The target is an ABM domain-containing protein, with this sequence: MTAVQFVLIIHDVADYDAWKAVFDDAASLRRDAGELSYQVLCDDTDPNRVVHFSQWRSLAEARNFFESERLVEIRAHAGVESPAFLYLNQRASGDLRRSPTSLGVGAGRKQCAVEPGG

Our starting binder is a nanobody: EVQLVESGGGLVQPGRSLTLSCAASGFDIHFSLMGWYRQAPGKQRELVAAIISSSTKYADSVKGRFTISRDNAKNSIYLQMNSLRPEDTALYYCARLNYRGRRIEVIVWGQGTQVTVSS

Backbone model:
Amino acid sequence: MTAVQFVLIIHDVADYDAWKAVFDDAASLRRDAGELSYQVLCDDTDPNRVVHFSQWRSLAEARNFFESERLVEIRAHAGVESPAFLYLNQRASGDLRRSPTSLGVGAGRKQCAVEPGG
Amino acid sequence: EVQLVESGGGLVQPGRSLTLSCAASGFDIHFSLMGWYRQAPGKQRELVAAIISSSTKYADSVKGRFTISRDNAKNSIYLQMNSLRPEDTALYYCARLNYRGRRIEVIVWGQGTQVTVSS
Repeated sequence: MTAVQFVLIIHDVADYDAWKAVFDDAASLRRDAGELSYQVLCDDTDPNRVVHFSQWRSLAEARNFFESERLVEIRAHAGVESPAFLYLNQRASGDLRRSPTSLGVGAGRKQCAVEPGG
Repeated sequence: EVQLVESGGGLVQPGRSLTLSCAASGFDIHFSLMGWYRQAPGKQRELVAAIISSSTKYADSVKGRFTISRDNAKNSIYLQMNSLRPEDTALYYCARLNYRGRRIEVIVWGQGTQVTVSS
């Protein structure tokens, strides 16, 4: 049984819609590299400060993927600036809802914020 | 070596359509920011349209008339120009782009293809 492992990436993007299109288009690359699942989150005051929080098969595979020359180039074309990476081991998790039968609706099924015009 | 080769320019009458093509070599356009620029006589080059993955942007002057598209298998981008006007007359350039902060900069220019819209 392997530890649950996550990557948290905080980055500013020049254009959320352009970044998200690339992000979605690269889903198979991430899956093949070892990404298991993800959430895309944004700062509530800055729609272009985007967080990619993902579960990975292993942190070694995640490092190899994100630090690869290919991904550096892809991020540059997607308009990513100043990315910060955290490679994380889960230490605890919990559910504080009173009713376990409630249907959860994932927040942020769409982009982090409504973009004016576009 | 990175190269961009445009084709499809020519002389057309107002109101007609024309499709420009740009074949890229030396890199994979799949995750690249690509675009079309044009330069009318006596004017500065201007961005006409840009594409990355499924995301597109257009200059206001062409929105609704022009469509940029990409074919990853052919490593090519296209510009479908409908309802052409004399003011669309220009030398059209394919370009590989990058972001510099919030601005777009051109990394590589094609040689250009002339579009002339005239009676």

Every structure and outcome here comes from computation, and none from measurement.

Our first trial puts p.Asp28Thr and p.Ser53Ala into the starting binder, our initial reference, and the pair is predicted to reduce affinity. Position 28 has no steady target contact either way. In CDR2, Ala53 still sits against target Ala21, Val22 and Asp25, but lacks the hydroxyl that hydrogen-bonds to Asp25. Binder His30 loses its bond to that aspartate too, and these losses may explain the drop.

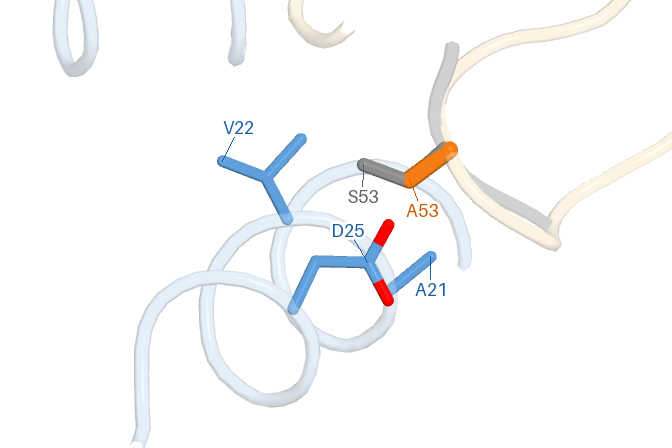
Here is p.Ser53Ala, old side chain gray and new orange, with target Ala21, Val22 and Asp25 in blue. Throughout, dashed lines are the polar contacts of just the one model drawn; the discussion ignores those that don't recur across predictions.

With p.Ser53Phe and p.Leu97Thr, predicted affinity seems far lower than the reference's. In the reference, Ser53 bonds to target Asp25, and the backbone of Leu97, in CDR3, to target His77. The variant cannot be placed reliably, so crowding by the ring is only a possibility.

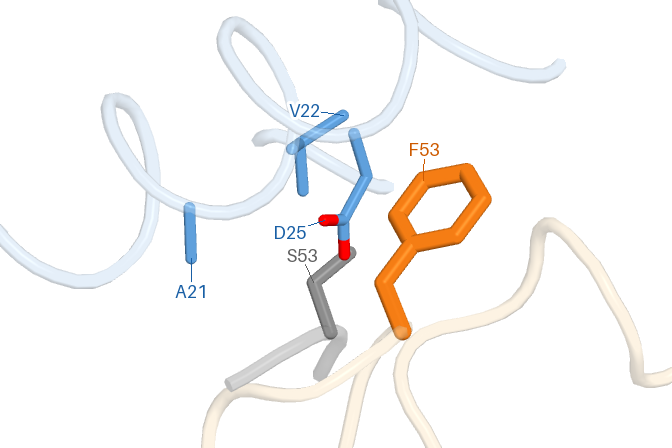
We see p.Ser53Phe beside target Ala21, Val22 and Asp25.

My guess from the modelling is that p.Ser32Thr with p.Arg102Lys leaves binding about unchanged. In CDR1, Thr32 rests against target His77, which serine only grazes, while in CDR3, Lys102 largely gives up arginine's contacts with target Ala14 and Asn48. These shifts may cancel or matter little, and the reference stays as it is.

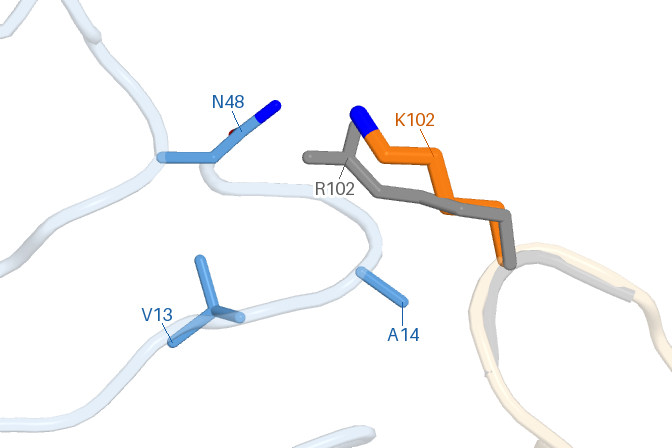
This is p.Arg102Lys with target Val13, Ala14 and Asn48.

In the complex, p.Arg96Gln with p.Tyr99Ser is predicted to be a strongly affinity-reducing change. The reference's Arg96 forms a salt bridge with target Glu73 and a hydrogen bond with His77, while its Tyr99 covers target Ala14, Ala78 and Gly79. Removing both charge and ring from CDR3 leaves no dependable model, and we cannot apportion the blame.

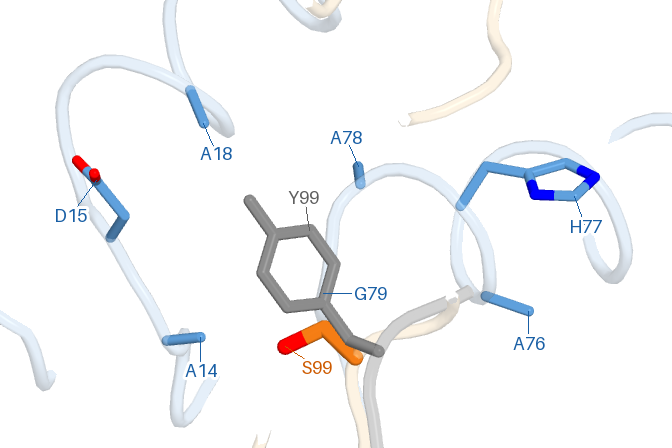
Around p.Tyr99Ser lie target Ala14, Asp15, Ala18 and Ala76 through Gly79.

Next come p.Leu33Lys and p.Gly101Tyr, and computed affinity appears far below the reference's. Beforehand, binder Leu33 bonds through its backbone to target His77, and binder Gly101 just brushes target Ala14 and Glu81. The variant's placement is too uncertain for contacts to explain the loss.

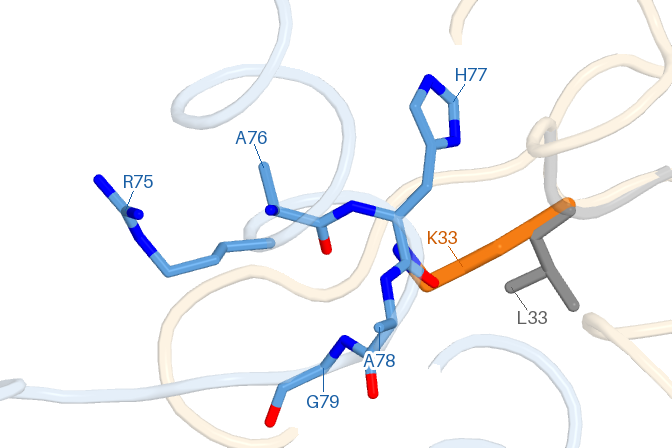
The p.Leu33Lys variant is laid onto the earlier design's pose, beside target Arg75 through Gly79.

I expect from the calculation that p.Phe31Ile with p.Ser53His greatly weakens binding. The reference's Phe31, in CDR1, lies across target Asp25, Ala26, Leu29 and Ile74, a largely nonpolar patch, and its Ser53 bonds to that same aspartate. Isoleucine may cover the patch less well, and histidine may be too bulky, but we have no trustworthy structure in which to check either idea.

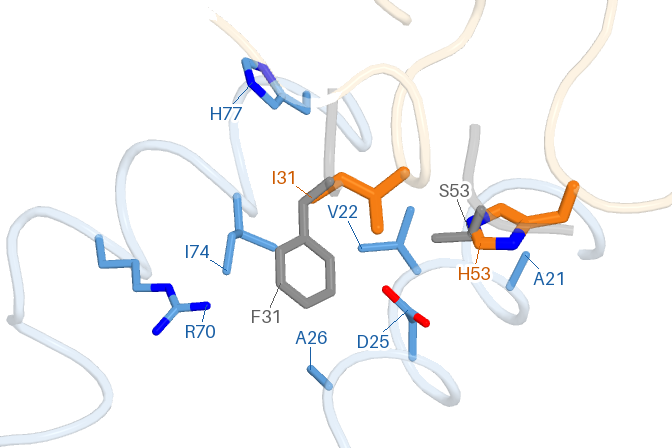
Both p.Phe31Ile and p.Ser53His appear with target Ala21, Val22, Asp25, Ala26, Arg70, Ile74 and His77.

For the bound nanobody, p.Ser55Lys is modelled as an affinity-reducing change. This CDR2 lysine keeps serine's contact with target Ala18 and reaches Asp17, without forming a salt bridge. Meanwhile binder Lys57 loses its bridge to target Asp15, and binder Arg102 leaves target Asn48. Giving up Asp15 with no replacement bond may be the cost, so a positive charge near acidic residues is no guarantee of a gain.

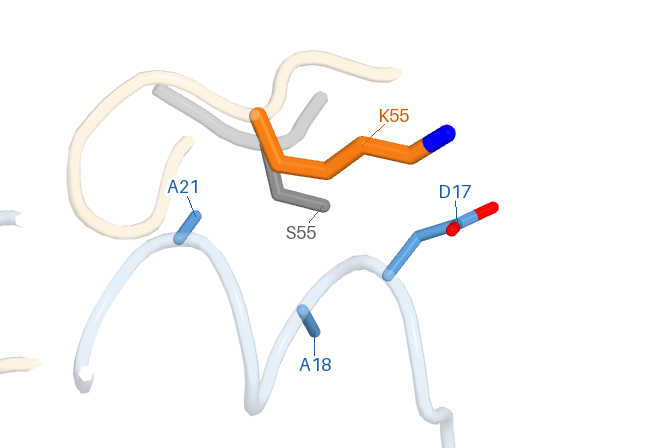
Here p.Ser55Lys faces target Asp17, Ala18 and Ala21.

With p.Phe31Tyr and p.Arg96Asn, predicted affinity is seemingly about the same as the reference's. Tyr31 covers the same patch as phenylalanine, while Asn96 gives up the bridge to target Glu73 and the bond to His77. Elsewhere, binder Asn98 settles against target Ala76, and binder Arg102 leaves target Asn48. Arg96 thus looks dispensable here, although the tyrosine could be compensating. We keep the reference.

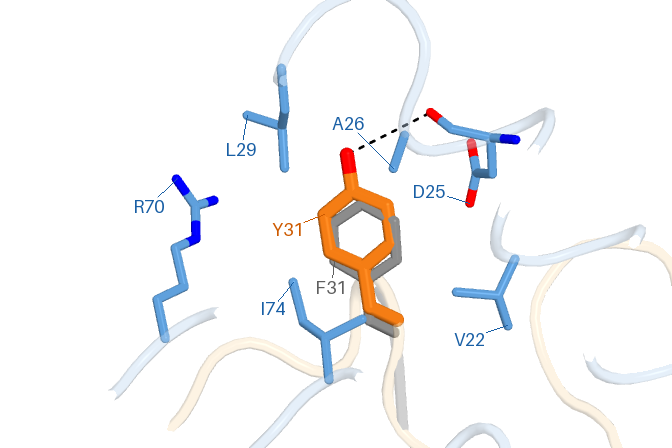
We see p.Phe31Tyr among target Val22, Asp25, Ala26, Leu29, Arg70 and Ile74.

My reading of the prediction is that p.Ser32Trp with p.Ile52Leu weakens binding sharply. Trp32 leans on target His77, while Leu52, in CDR2, keeps target Ala18 and Val22 but trades His77 for Ala78. Binder Ser53 gains a hydrogen bond to the backbone of target Ala21, yet binder Arg96 loses its bond to His77. Disturbing the fit around that histidine may outweigh the new contacts.

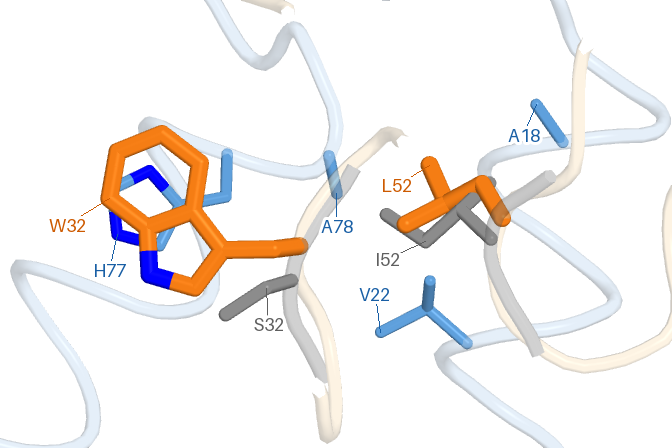
These are p.Ile52Leu and p.Ser32Trp with target Ala18, Val22, His77 and Ala78.

In the complex, p.Ser55Tyr with p.Arg102Lys is computed to be an affinity-enhancing change. Tyr55 lies against target Asp17 and Ala18 and hydrogen-bonds to Asp15. Binder Lys57 again loses its bridge to that aspartate, but this time another bond takes its place. Lys102 only skims target Ala14 and leaves Asn48, so the tyrosine is the likelier contributor, though it is not tested alone. Both substitutions enter the new reference.

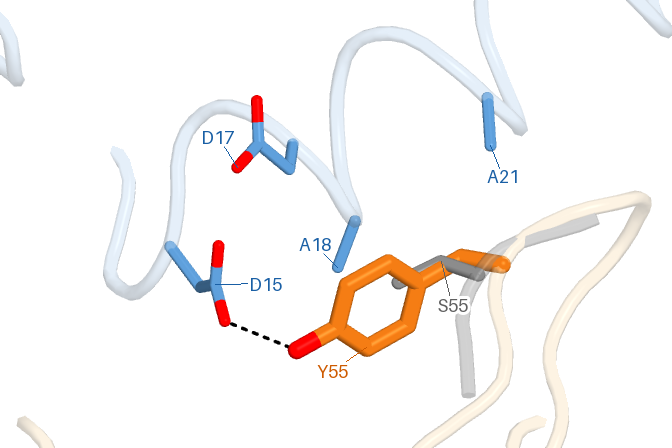
Around p.Ser55Tyr are target Asp15, Asp17, Ala18 and Ala21.

Now we try p.Tyr99Trp, whose predicted affinity appears higher than the reference's. In that reference, Tyr99 touches target Ala14, His77, Ala78 and Gly79. Tryptophan exchanges Ala78 for Asp15 and adds a hydrogen bond to the His77 backbone. Its broader ring, which carries an NH donor, plausibly suits this surface, even though binder Ile52 loses contact with target Ala18. We carry Trp99 forward.

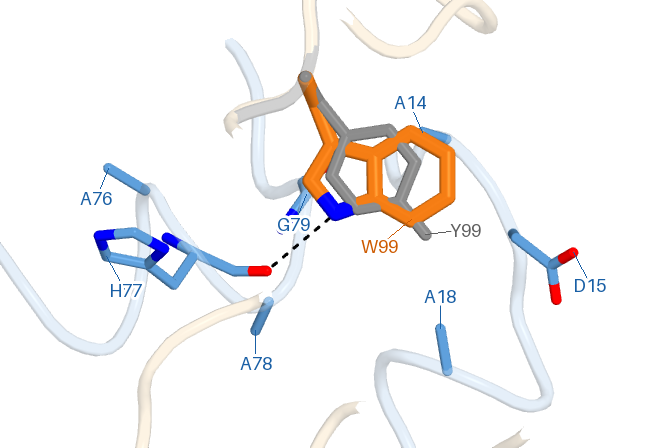
This is p.Tyr99Trp beside target Ala14, Asp15, Ala18 and Ala76 through Gly79.

My guess from the model is that p.Lys57Arg with p.Asn98Leu strengthens binding. Lys57 has no lasting target contact in the reference, whereas arginine restores the salt bridge to target Asp15, perhaps through its longer reach. In CDR3, Leu98 brings a nonpolar surface against target Ala76 and His77, which asparagine hardly meets. Either or both could account for the gain, and both join the reference.

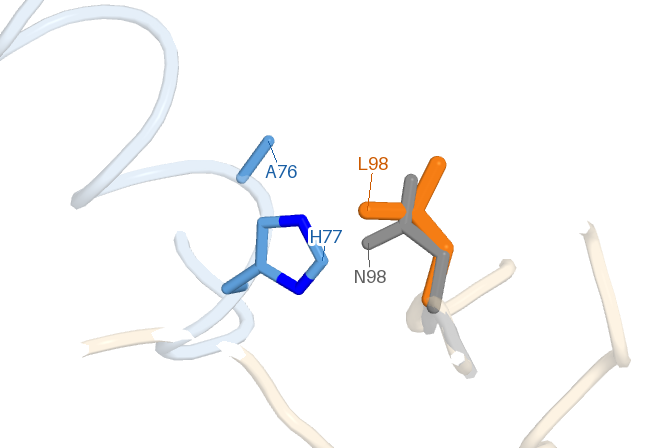
Here p.Asn98Leu sits next to target Ala76 and His77.

For the binder on its target, p.Trp99Thr is predicted to reduce affinity greatly. Threonine retains only target Gly79, giving up Ala14, Asp15 and His77, along with the bond to the histidine's backbone. This trial isolates one substitution, and it suggests that a small side chain cannot span the surface the ring covers.

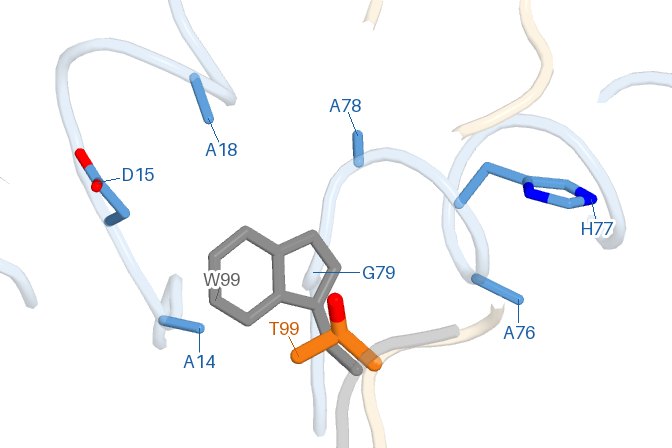
We see p.Trp99Thr with target Ala14, Asp15, Ala18 and Ala76 through Gly79.

When p.Trp99Thr is paired with p.Gly101Tyr, computed affinity seems far lower than the reference's. Thr99 reaches only target Ala14 and Gly79. Tyr101, also in CDR3, makes a backbone hydrogen bond to target Glu81, which glycine merely grazes, but binder Arg57 loses its bridge to target Asp15. The new bond apparently cannot make up for the missing tryptophan.

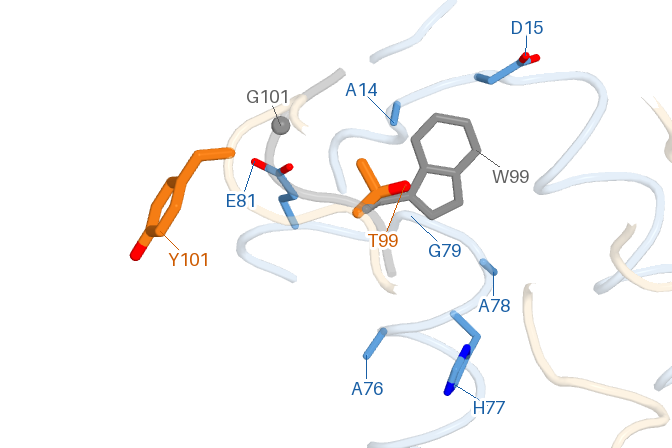
Together, p.Trp99Thr and p.Gly101Tyr appear with target Ala14, Asp15, Ala76 through Gly79, and Glu81.

I expect from the modelling that p.Leu33Lys alone weakens binding severely. This CDR1 position keeps its backbone bond to target His77, but the CDR3 contacts shift. Binder Leu98 leaves target Ala76, and binder Trp99 loses target Asp15 and its bond to His77, gaining a backbone-to-backbone bond with Ala76. Leucine may therefore support CDR3 in a way that a charged side chain cannot, which also fits the earlier trial containing Lys33.

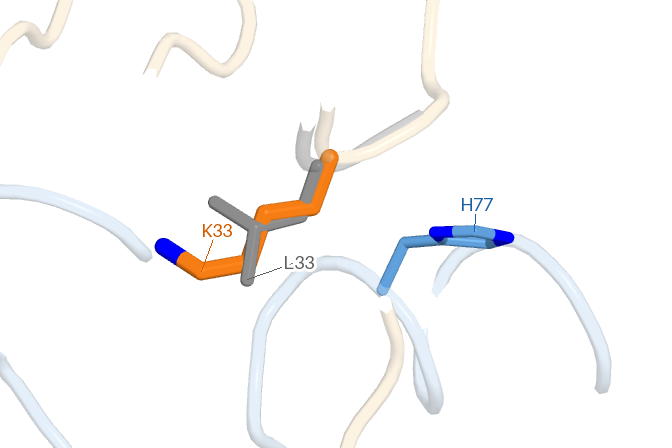
This view shows p.Leu33Lys and target His77.

In the complex, p.Phe31Lys with p.Ser53Ile is modelled as a strongly affinity-reducing change. Lys31 gains a backbone bond to target His77, but abandons the nonpolar patch and brings its positive charge close to target Arg70. Ile53 keeps serine's neighbours without the hydrogen bond to target Asp25. Binder Leu33 also loses its bond to His77, and binder Arg96 its bridge to target Glu73 and its packing against His77. Repulsion and lost contacts could both contribute.

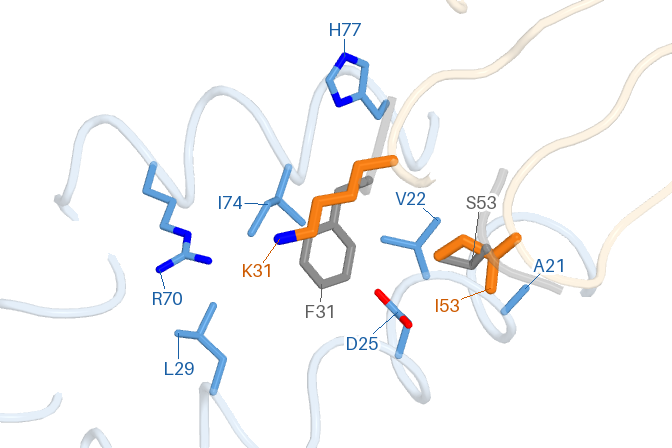
Near p.Phe31Lys and p.Ser53Ile are target Ala21, Val22, Asp25, Leu29, Arg70, Ile74 and His77.

With p.Ser53Gly and p.Arg96Lys, predicted affinity appears far below the reference's. Glycine loses target Ala21 and Val22 and scarcely reaches Asp25. Lys96 preserves the bridge to target Glu73 and still rests on His77, but no longer hydrogen-bonds to it. Since an earlier variant tolerates losing Arg96, I suspect the glycine more, although this trial cannot separate them.

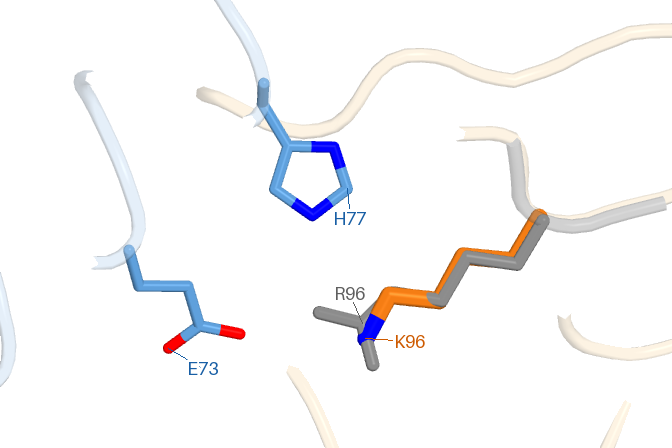
Here is p.Arg96Lys with target Glu73 and His77.

Our best design carries p.Ser55Tyr, p.Lys57Arg, p.Asn98Leu, p.Tyr99Trp and p.Arg102Lys. Its interface is modelled with confidence, and it is predicted to bind far better than the starting nanobody.

Its sequence is: EVQLVESGGGLVQPGRSLTLSCAASGFDIHFSLMGWYRQAPGKQRELVAAIISSYTRYADSVKGRFTISRDNAKNSIYLQMNSLRPEDTALYYCARLLWRGKRIEVIVWGQGTQVTVSS

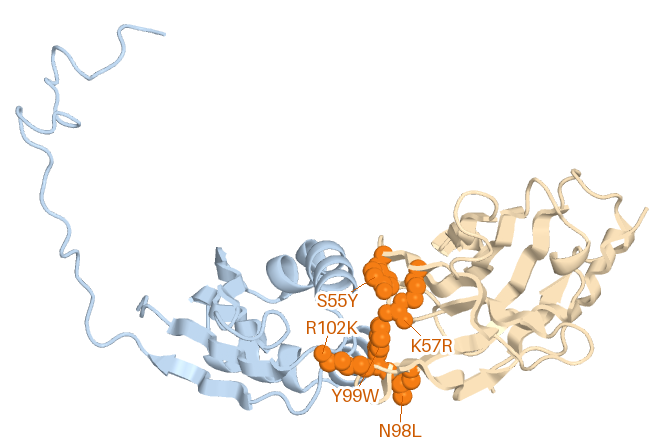
The whole final complex has the target in pale blue and the binder in pale orange, with the substituted side chains as orange spheres.

So what does this target want from a binder? The predictions favor surrounding target His77, with backbone bonds from binder positions 33 and 97 and packing from Ile52, Arg96, Leu98 and Trp99. The clearest preference is for a large ring at 99, where tryptophan outdoes tyrosine and far outdoes threonine. Arg96 also pairs with target Glu73, though asparagine is tolerated there alongside Tyr31.

At target Asp15, the predictions favor a hydrogen-bonding tyrosine at binder position 55 and a salt-bridging arginine at 57, each introduced with a second substitution. At target Asp25, they favor the small hydroxyl side chain of binder Ser53, joined in the final model by binder His30 and the binder's own framework Arg70. The neighbouring nonpolar patch appears to suit phenylalanine or tyrosine at binder position 31.

They argue against lysine at binder positions 33 and 55 and against shrinking 99. On the evidence of paired substitutions only, they also discourage replacing Ser53, removing the ring at 31, and combining Trp32 with Leu52.